# Tuning a minibinder against an ArsR/SmtB family transcription factor

The starting design was a 69-residue, three-helix minibinder that lay against the helices of a metalloregulator ArsR/SmtB family transcription factor from Alteromonadales. All structures and binding changes described here came from a computational model, and none was measured.

Target sequence: MEHNTPTLPQLFKALGDEIRLVALLLIVDQDEICVCELMTALDEDSQPKVSRHLAQLKKMGILQDRKHKQWVFYSISPRCPNWLSDLLKAQLLIQSDFLQPFKTKLLAMGERPQRTENCCI

Starting binder: NNHPPSTPEEAVADILRELRKYPGVTVDMLRRYRDRYRRYAEALKGTREGRVAAILYDIAAALLEAMLQ

Predicted complex (target, then binder):
Amino acid sequence: MEHNTPTLPQLFKALGDEIRLVALLLIVDQDEICVCELMTALDEDSQPKVSRHLAQLKKMGILQDRKHKQWVFYSISPRCPNWLSDLLKAQLLIQSDFLQPFKTKLLAMGERPQRTENCCI
Amino acid sequence: NNHPPSTPEEAVADILRELRKYPGVTVDMLRRYRDRYRRYAEALKGTREGRVAAILYDIAAALLEAMLQ
Repeated sequence: MEHNTPTLPQLFKALGDEIRLVALLLIVDQDEICVCELMTALDEDSQPKVSRHLAQLKKMGILQDRKHKQWVFYSISPRCPNWLSDLLKAQLLIQSDFLQPFKTKLLAMGERPQRTENCCI
Repeated sequence: NNHPPSTPEEAVADILRELRKYPGVTVDMLRRYRDRYRRYAEALKGTREGRVAAILYDIAAALLEAMLQ
């Protein structure tokens, strides 16, 4: 649907922030992420700041969320255009050096469900 | 395509196929984005912000090349 597809200016605005770019790449890599996992990966102390960035990506139709108990998980929306998800998958492969420090911090939290239970209380 | 791209070349082909469906994407727009992020990446080299700009440069350049084919 054209209303859910970002224009090129909207796309570059969406990707032009470290929090949003890292969120998108980690979600493609991990299938989903919650706010506290992303905060840990980014070493970011402001939960409202991280939540606002994820909500922006949801409003653009790129992400969807789901609630499970007290946790909110974000994943790529089925309404996200295939070309955009393909672009993000390609960038995941190309930008492994960029993503490595964030992914290392995320994986140091442990496996699910333990890592989400420890920080998403 | 029913499978994720495994190479940058496959990703570019998929993107070109979809971009043809969206009017308003122009070579001039992509040139401006490519040039902008090239400048940002150079000015901010060595920083996290510069790394993000370099990624956006790569994306704009790949989309531009697909449009010119």

The binder's third helix supplied much of the interface. Its Val52, Ile55, Leu56, Ile59 and Ala60 covered a largely nonpolar stretch of the target that included Phe12, Leu15, Leu21, Leu87 and Phe98. On the same helix, Arg48 formed a salt bridge with target Glu18, and Asp58 hydrogen-bonded to target Gln95. The second helix lay over target Leu8, Pro9 and Phe12, while the first reached target Trp83, Leu87 and Ile94.

Each step below made one replacement in the best design so far and was compared with that design.

## Step 1: R48K

R48K was predicted to be neutral. Binder Arg48, on helix 3, had both rested against target Glu18 and formed a salt bridge with it. Lysine kept the positive charge and the contact but lost the bridge, which suggests that this ion pair contributed little. The starting design remained the best so far.

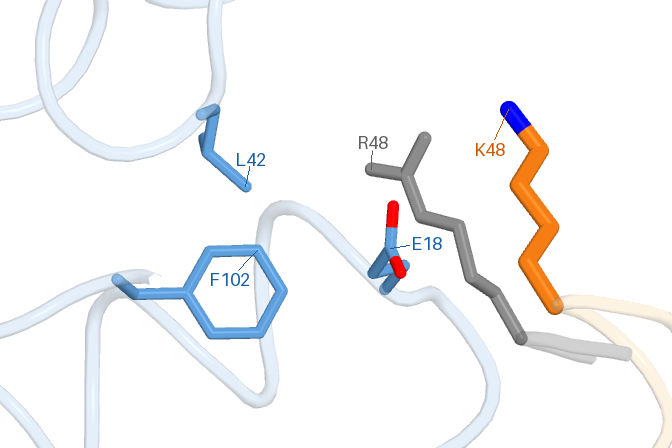
R48K near target Glu18, Leu42 and Phe102, with the old side chain in gray, the new one in orange and target residues in blue. Only one of the repeated predictions is pictured each time, with dashes for its possible hydrogen bonds; some don't hold up in repeat predictions, and the text doesn't count them.

## Step 2: R51H

Predicted affinity rose with R51H. On binder helix 3, Arg51 had leaned against target Phe98. Histidine preserved that contact and added a hydrogen bond to target Gln95, while binder Asp58 picked up one to target Gln91. A compact ring that can also hydrogen-bond plausibly suited a spot where an aromatic side chain and an amide sat together. R51H was carried forward.

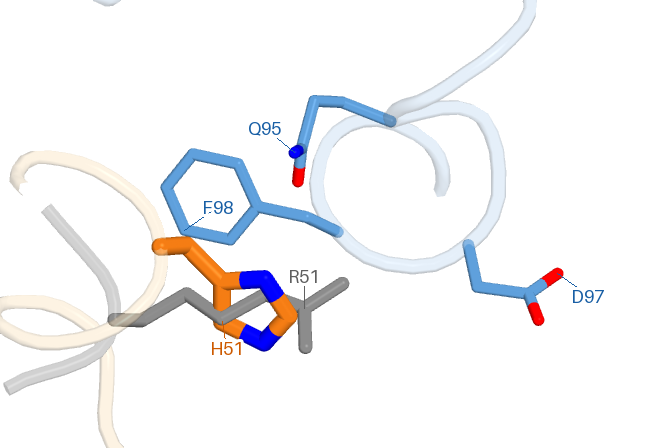
R51H with target Gln95, Asp97 and Phe98.

## Step 3: S6L

S6L left predicted affinity essentially unchanged. Ser6, in the binder's N-terminal loop, had no lasting contact with the target. Leucine touched target Asn82 and made a backbone hydrogen bond with target Asp86, and binder His3 engaged the same residues. However, helix 3 gave up contacts with target Leu87 and Gln91, so gains and losses may have cancelled. The replacement was not kept.

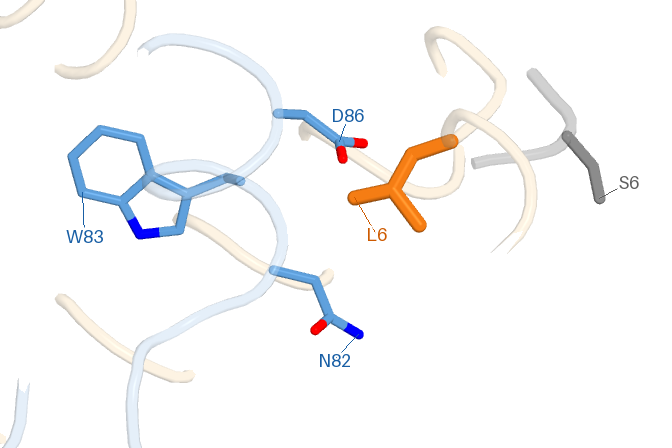
S6L near target Asn82, Trp83 and Asp86, with the old binder superimposed on the new pose.

## Step 4: L30W

L30W was predicted to be strongly deleterious. Binder Leu30, on helix 2, had only grazed target Leu8. With tryptophan there, the model could not place the binder reliably, so there were no trustworthy new contacts to compare. The large indole may have crowded the interface or the binder's own helices. Leucine stayed.

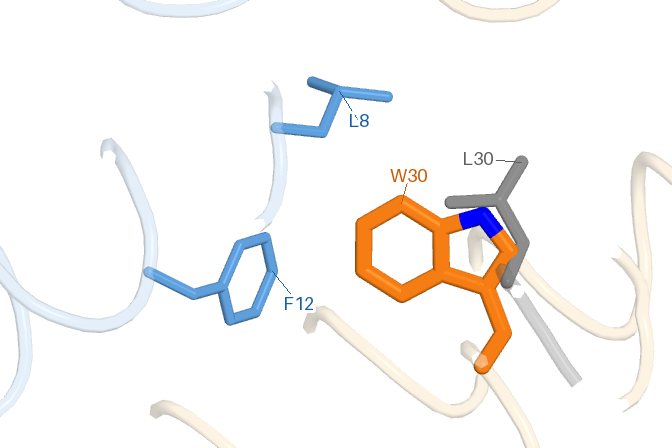
L30W beside target Leu8 and Phe12.

## Step 5: V27A

With V27A, predicted affinity held about level. Neither valine nor alanine at this helix 2 position made a consistent contact with the target, so trimming the side chain apparently cost nothing at the interface. The best design so far still carried only R51H.

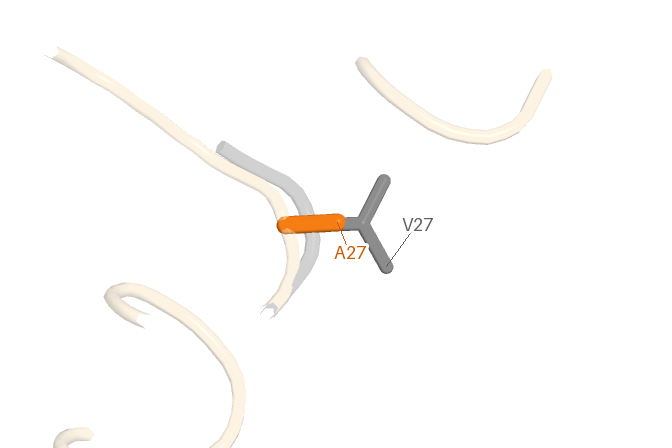
V27A, with no target residue close enough to be shown.

## Step 6: D58S

D58S was expected to enhance affinity. Binder Asp58, on helix 3, had pressed against target Gln91 and hydrogen-bonded to it. Serine kept the hydrogen bond with a smaller, uncharged side chain. Since a carboxylate is costly to strip of water, a hydroxyl may have been the cheaper partner for a neutral glutamine.

The binder also settled differently. On helix 1, Pro8 met target Gly16 and Val12 met target Phe12 and Lys13, while Ile15 and Glu18 left target Trp83. That movement makes a purely local explanation uncertain. D58S joined R51H in the best design so far.

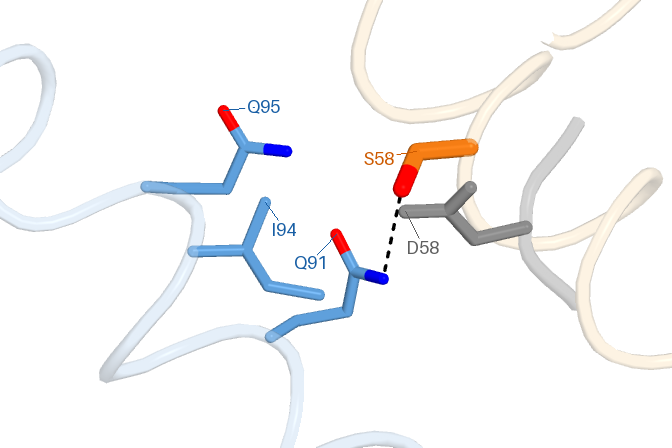
D58S with target Gln91, Ile94 and Gln95.

## Step 7: V12F

Predicted affinity fell with V12F. Binder Val12, on helix 1, had been nestled against target Phe12 and Lys13. The new phenylalanine instead lay against target Leu87, and the binder moved so that helix 1 returned to target Trp83. The ring was perhaps too bulky for the space valine had occupied, and the replacement was dropped.

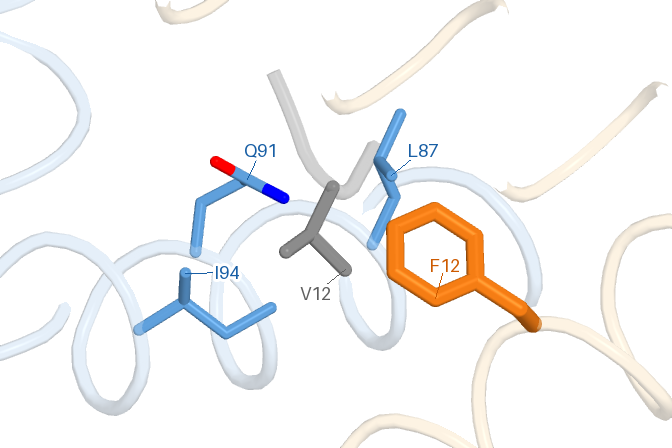
V12F near target Leu87, Gln91 and Ile94, with the old binder overlaid on the new pose.

## Step 8: E9P

E9P was expected to reduce affinity. Position 9, early in binder helix 1, had no persistent target contact as either glutamate or proline. Even so, the binder changed position, and its Pro8 and Val12 lost their contacts with target Gly16, Phe12 and Lys13. Any effect was probably indirect, perhaps through the shape of the helix's first turn. Glutamate was retained.

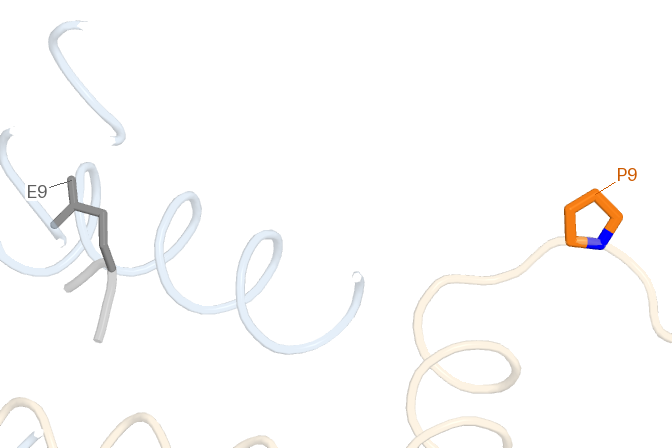
E9P with the old binder laid over the new pose and no target residue near enough to draw.

## Step 9: V52T

V52T was predicted to be neutral. On binder helix 3, threonine sat against target Glu18 just as valine had, and neighbouring binder residues picked up contacts with target Leu21 and Leu25. Threonine has nearly the same branched shape as valine, which probably let it fill the same space despite its hydroxyl. With no clear gain, Val52 stayed.

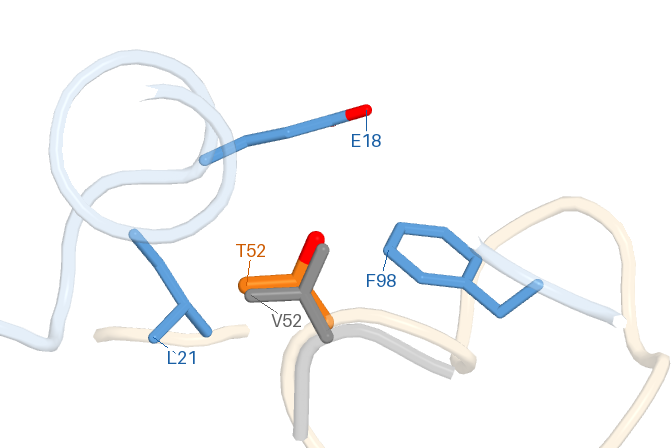
V52T among target Glu18, Leu21 and Phe98.

## Step 10: M67K

Predicted affinity decreased sharply with M67K. Binder Met67, near the end of helix 3, had only brushed target Leu8. Lysine made no stable contact, and the binder repositioned, pulling its Pro8 and Val12 off the target. Losing so light a touch hardly explains the size of the drop. A charge may have been unwelcome beside the leucine or among the binder's own nonpolar residues. M67K was discarded.

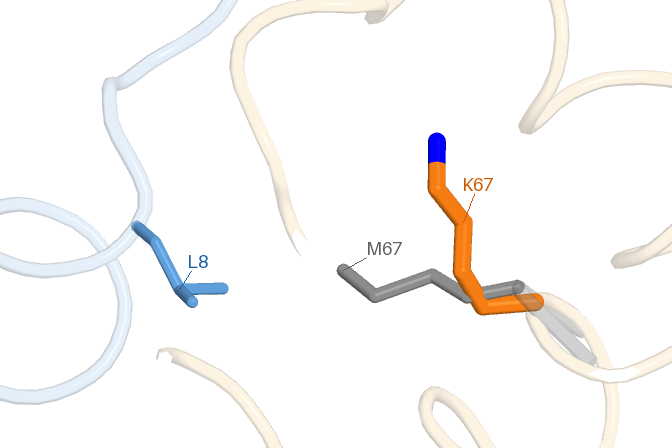
M67K next to target Leu8.

## Step 11: V52S

For V52S, predicted affinity was lower. Where binder Val52 had fitted against target Glu18, serine only just reached target Glu18 and Leu21. Binder Leu56 also lost target Gly16, and a new hydrogen bond from binder His51 to target Glu18 did not compensate. Since threonine had been tolerated, the likely problem was lost bulk and branching more than the hydroxyl. Valine was kept.

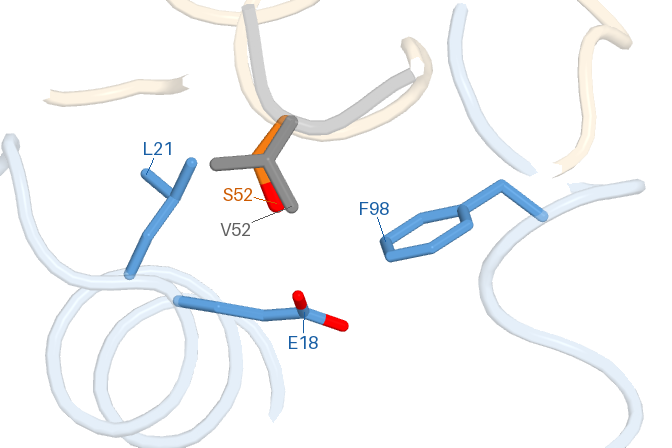
V52S with target Glu18, Leu21 and Phe98.

## Step 12: L56M

L56M was predicted to be deleterious. Binder Leu56, in the middle of helix 3, had rested on target Leu15 and Gly16. Methionine kept both and also reached target Phe12, but the binder moved and its Pro8 and Val12 lost their partners. Leucine's compact shape may have fitted this shallow surface better than a longer, more flexible chain. The replacement was set aside.

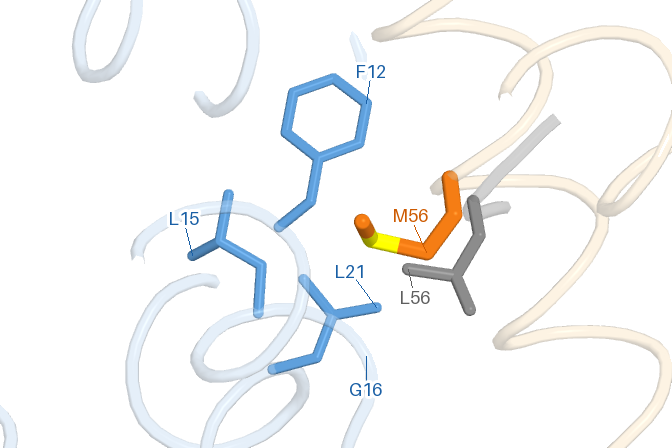
L56M against target Phe12, Leu15, Gly16 and Leu21.

## Step 13: L16M

Predicted affinity decreased with L16M. On binder helix 1, Leu16 had contacted target Pro9, Phe12 and Lys13. Methionine still reached the proline and lysine but missed the phenylalanine, suggesting that leucine's branched tip covered that ring better. Binder His51 gained a hydrogen bond to target Glu18, which was not enough, and Leu16 stayed.

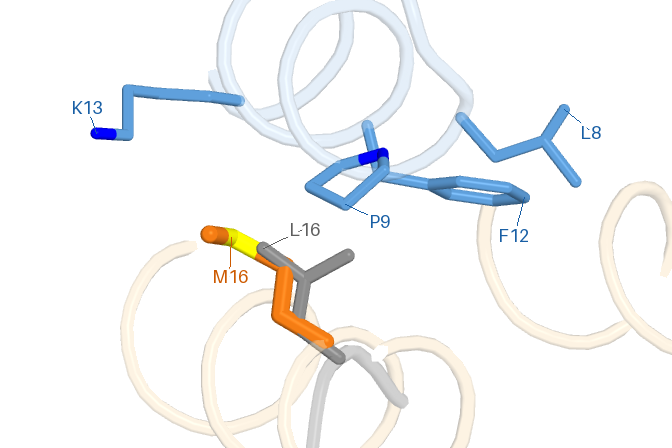
L16M near target Leu8, Pro9, Phe12 and Lys13.

## Step 14: R20Q

R20Q made no real difference to predicted affinity. Neither arginine nor glutamine at this helix 1 position engaged the target consistently, so the binder's positive charge there seemed dispensable. The best design so far remained R51H/D58S.

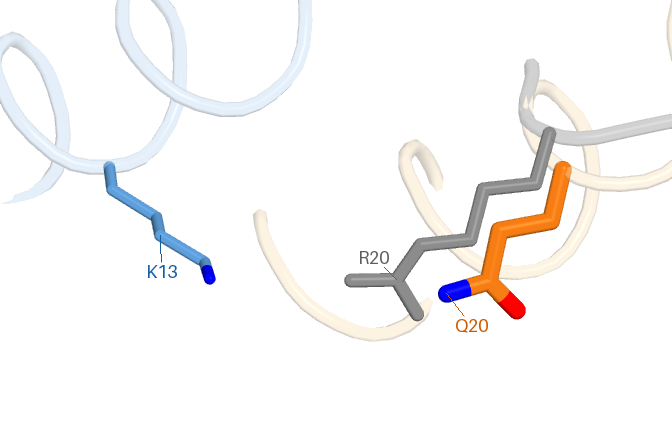
R20Q with target Lys13 nearby.

## Step 15: E9N

Predicted affinity was much lower with E9N. Like glutamate, asparagine at this helix 1 position stayed clear of the target, yet the binder again moved and its Pro8 and Val12 lost contact. Direct contacts did not explain the result. Glutamate near a helix's N-terminus can stabilize it by complementing the helix dipole, and both proline and asparagine would have removed that benefit. Glu9 was kept.

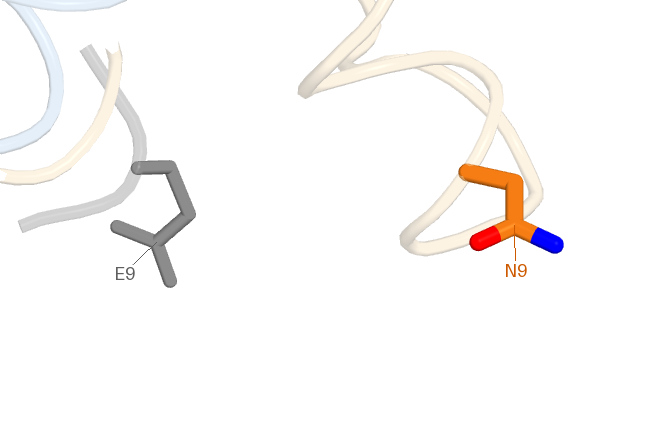
E9N with the old binder superimposed on the new pose and no target residue within drawing range.

## Step 16: E18W

E18W was predicted to be beneficial. In the best design so far, binder Glu18 on helix 1 had no regular target contact. Tryptophan reached target Leu8, Leu11, Pro81 and Trp83, a nonpolar cluster that plausibly suited a broad indole better than a carboxylate.

The binder's placement changed too, with His3 and Ser6 in its N-terminal loop hydrogen-bonding to target Asp86. Binder Pro8 and Val12 lost their contacts here as well, so that loss alone could not account for the earlier drops. E18W was carried forward.

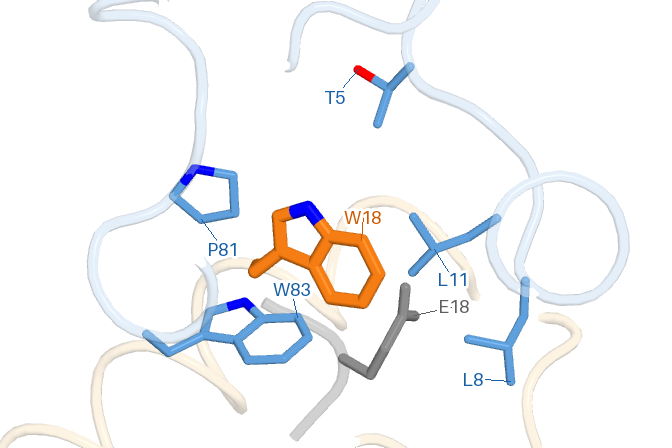
E18W among target Thr5, Leu8, Leu11, Pro81 and Trp83, with the old binder overlaid on the new pose.

## The final design

The best design overall was E18W/R51H/D58S. Its predicted affinity was much higher than that of the starting design, and its interface was modelled with confidence.

Final binder: NNHPPSTPEEAVADILRWLRKYPGVTVDMLRRYRDRYRRYAEALKGTREGHVAAILYSIAAALLEAMLQ

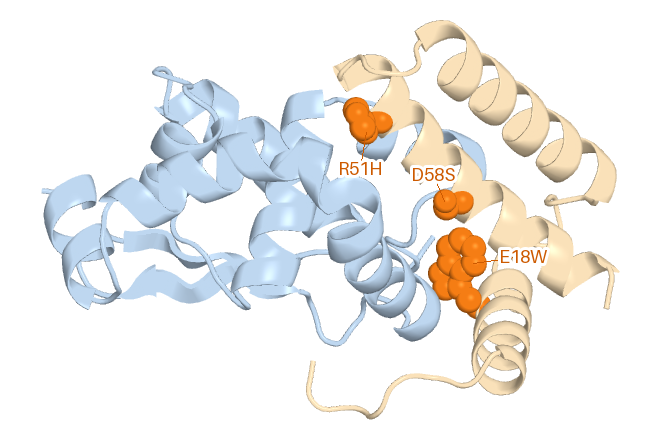
The whole final complex, with the target in pale blue, the binder in pale orange and the side chains that differ from the start as orange spheres.

## What this target wants from a binder

The predictions favored close nonpolar coverage of target Leu8, Phe12, Leu15, Leu21 and Trp83. Binder helix 3 carried much of this through Val52, Ile55, Leu56, Ile59, Ala60 and Leu63, helped by Tyr33 and Tyr37 on helix 2. Of those, only positions 52 and 56 were varied. Position 52 preferred a branched side chain of valine's size, and position 56 preferred leucine to methionine. At binder position 18, a large aromatic ring was favored for the cluster around target Trp83.

Along the polar edge, the predictions favored compact hydrogen-bonding groups, with binder His51 serving target Gln95 and Phe98, and binder Ser58 serving target Gln91. The salt bridge from binder position 48 appeared less important.

The binder changes to avoid, according to the predictions, were large rings at positions 12 and 30, methionine at 16 and 56, serine at 52, lysine at 67, and proline or asparagine at 9. Positions 9, 30 and 67 had little or no target contact when varied, yet gave the largest predicted losses, so a residue that looks idle at the interface is not necessarily free to change.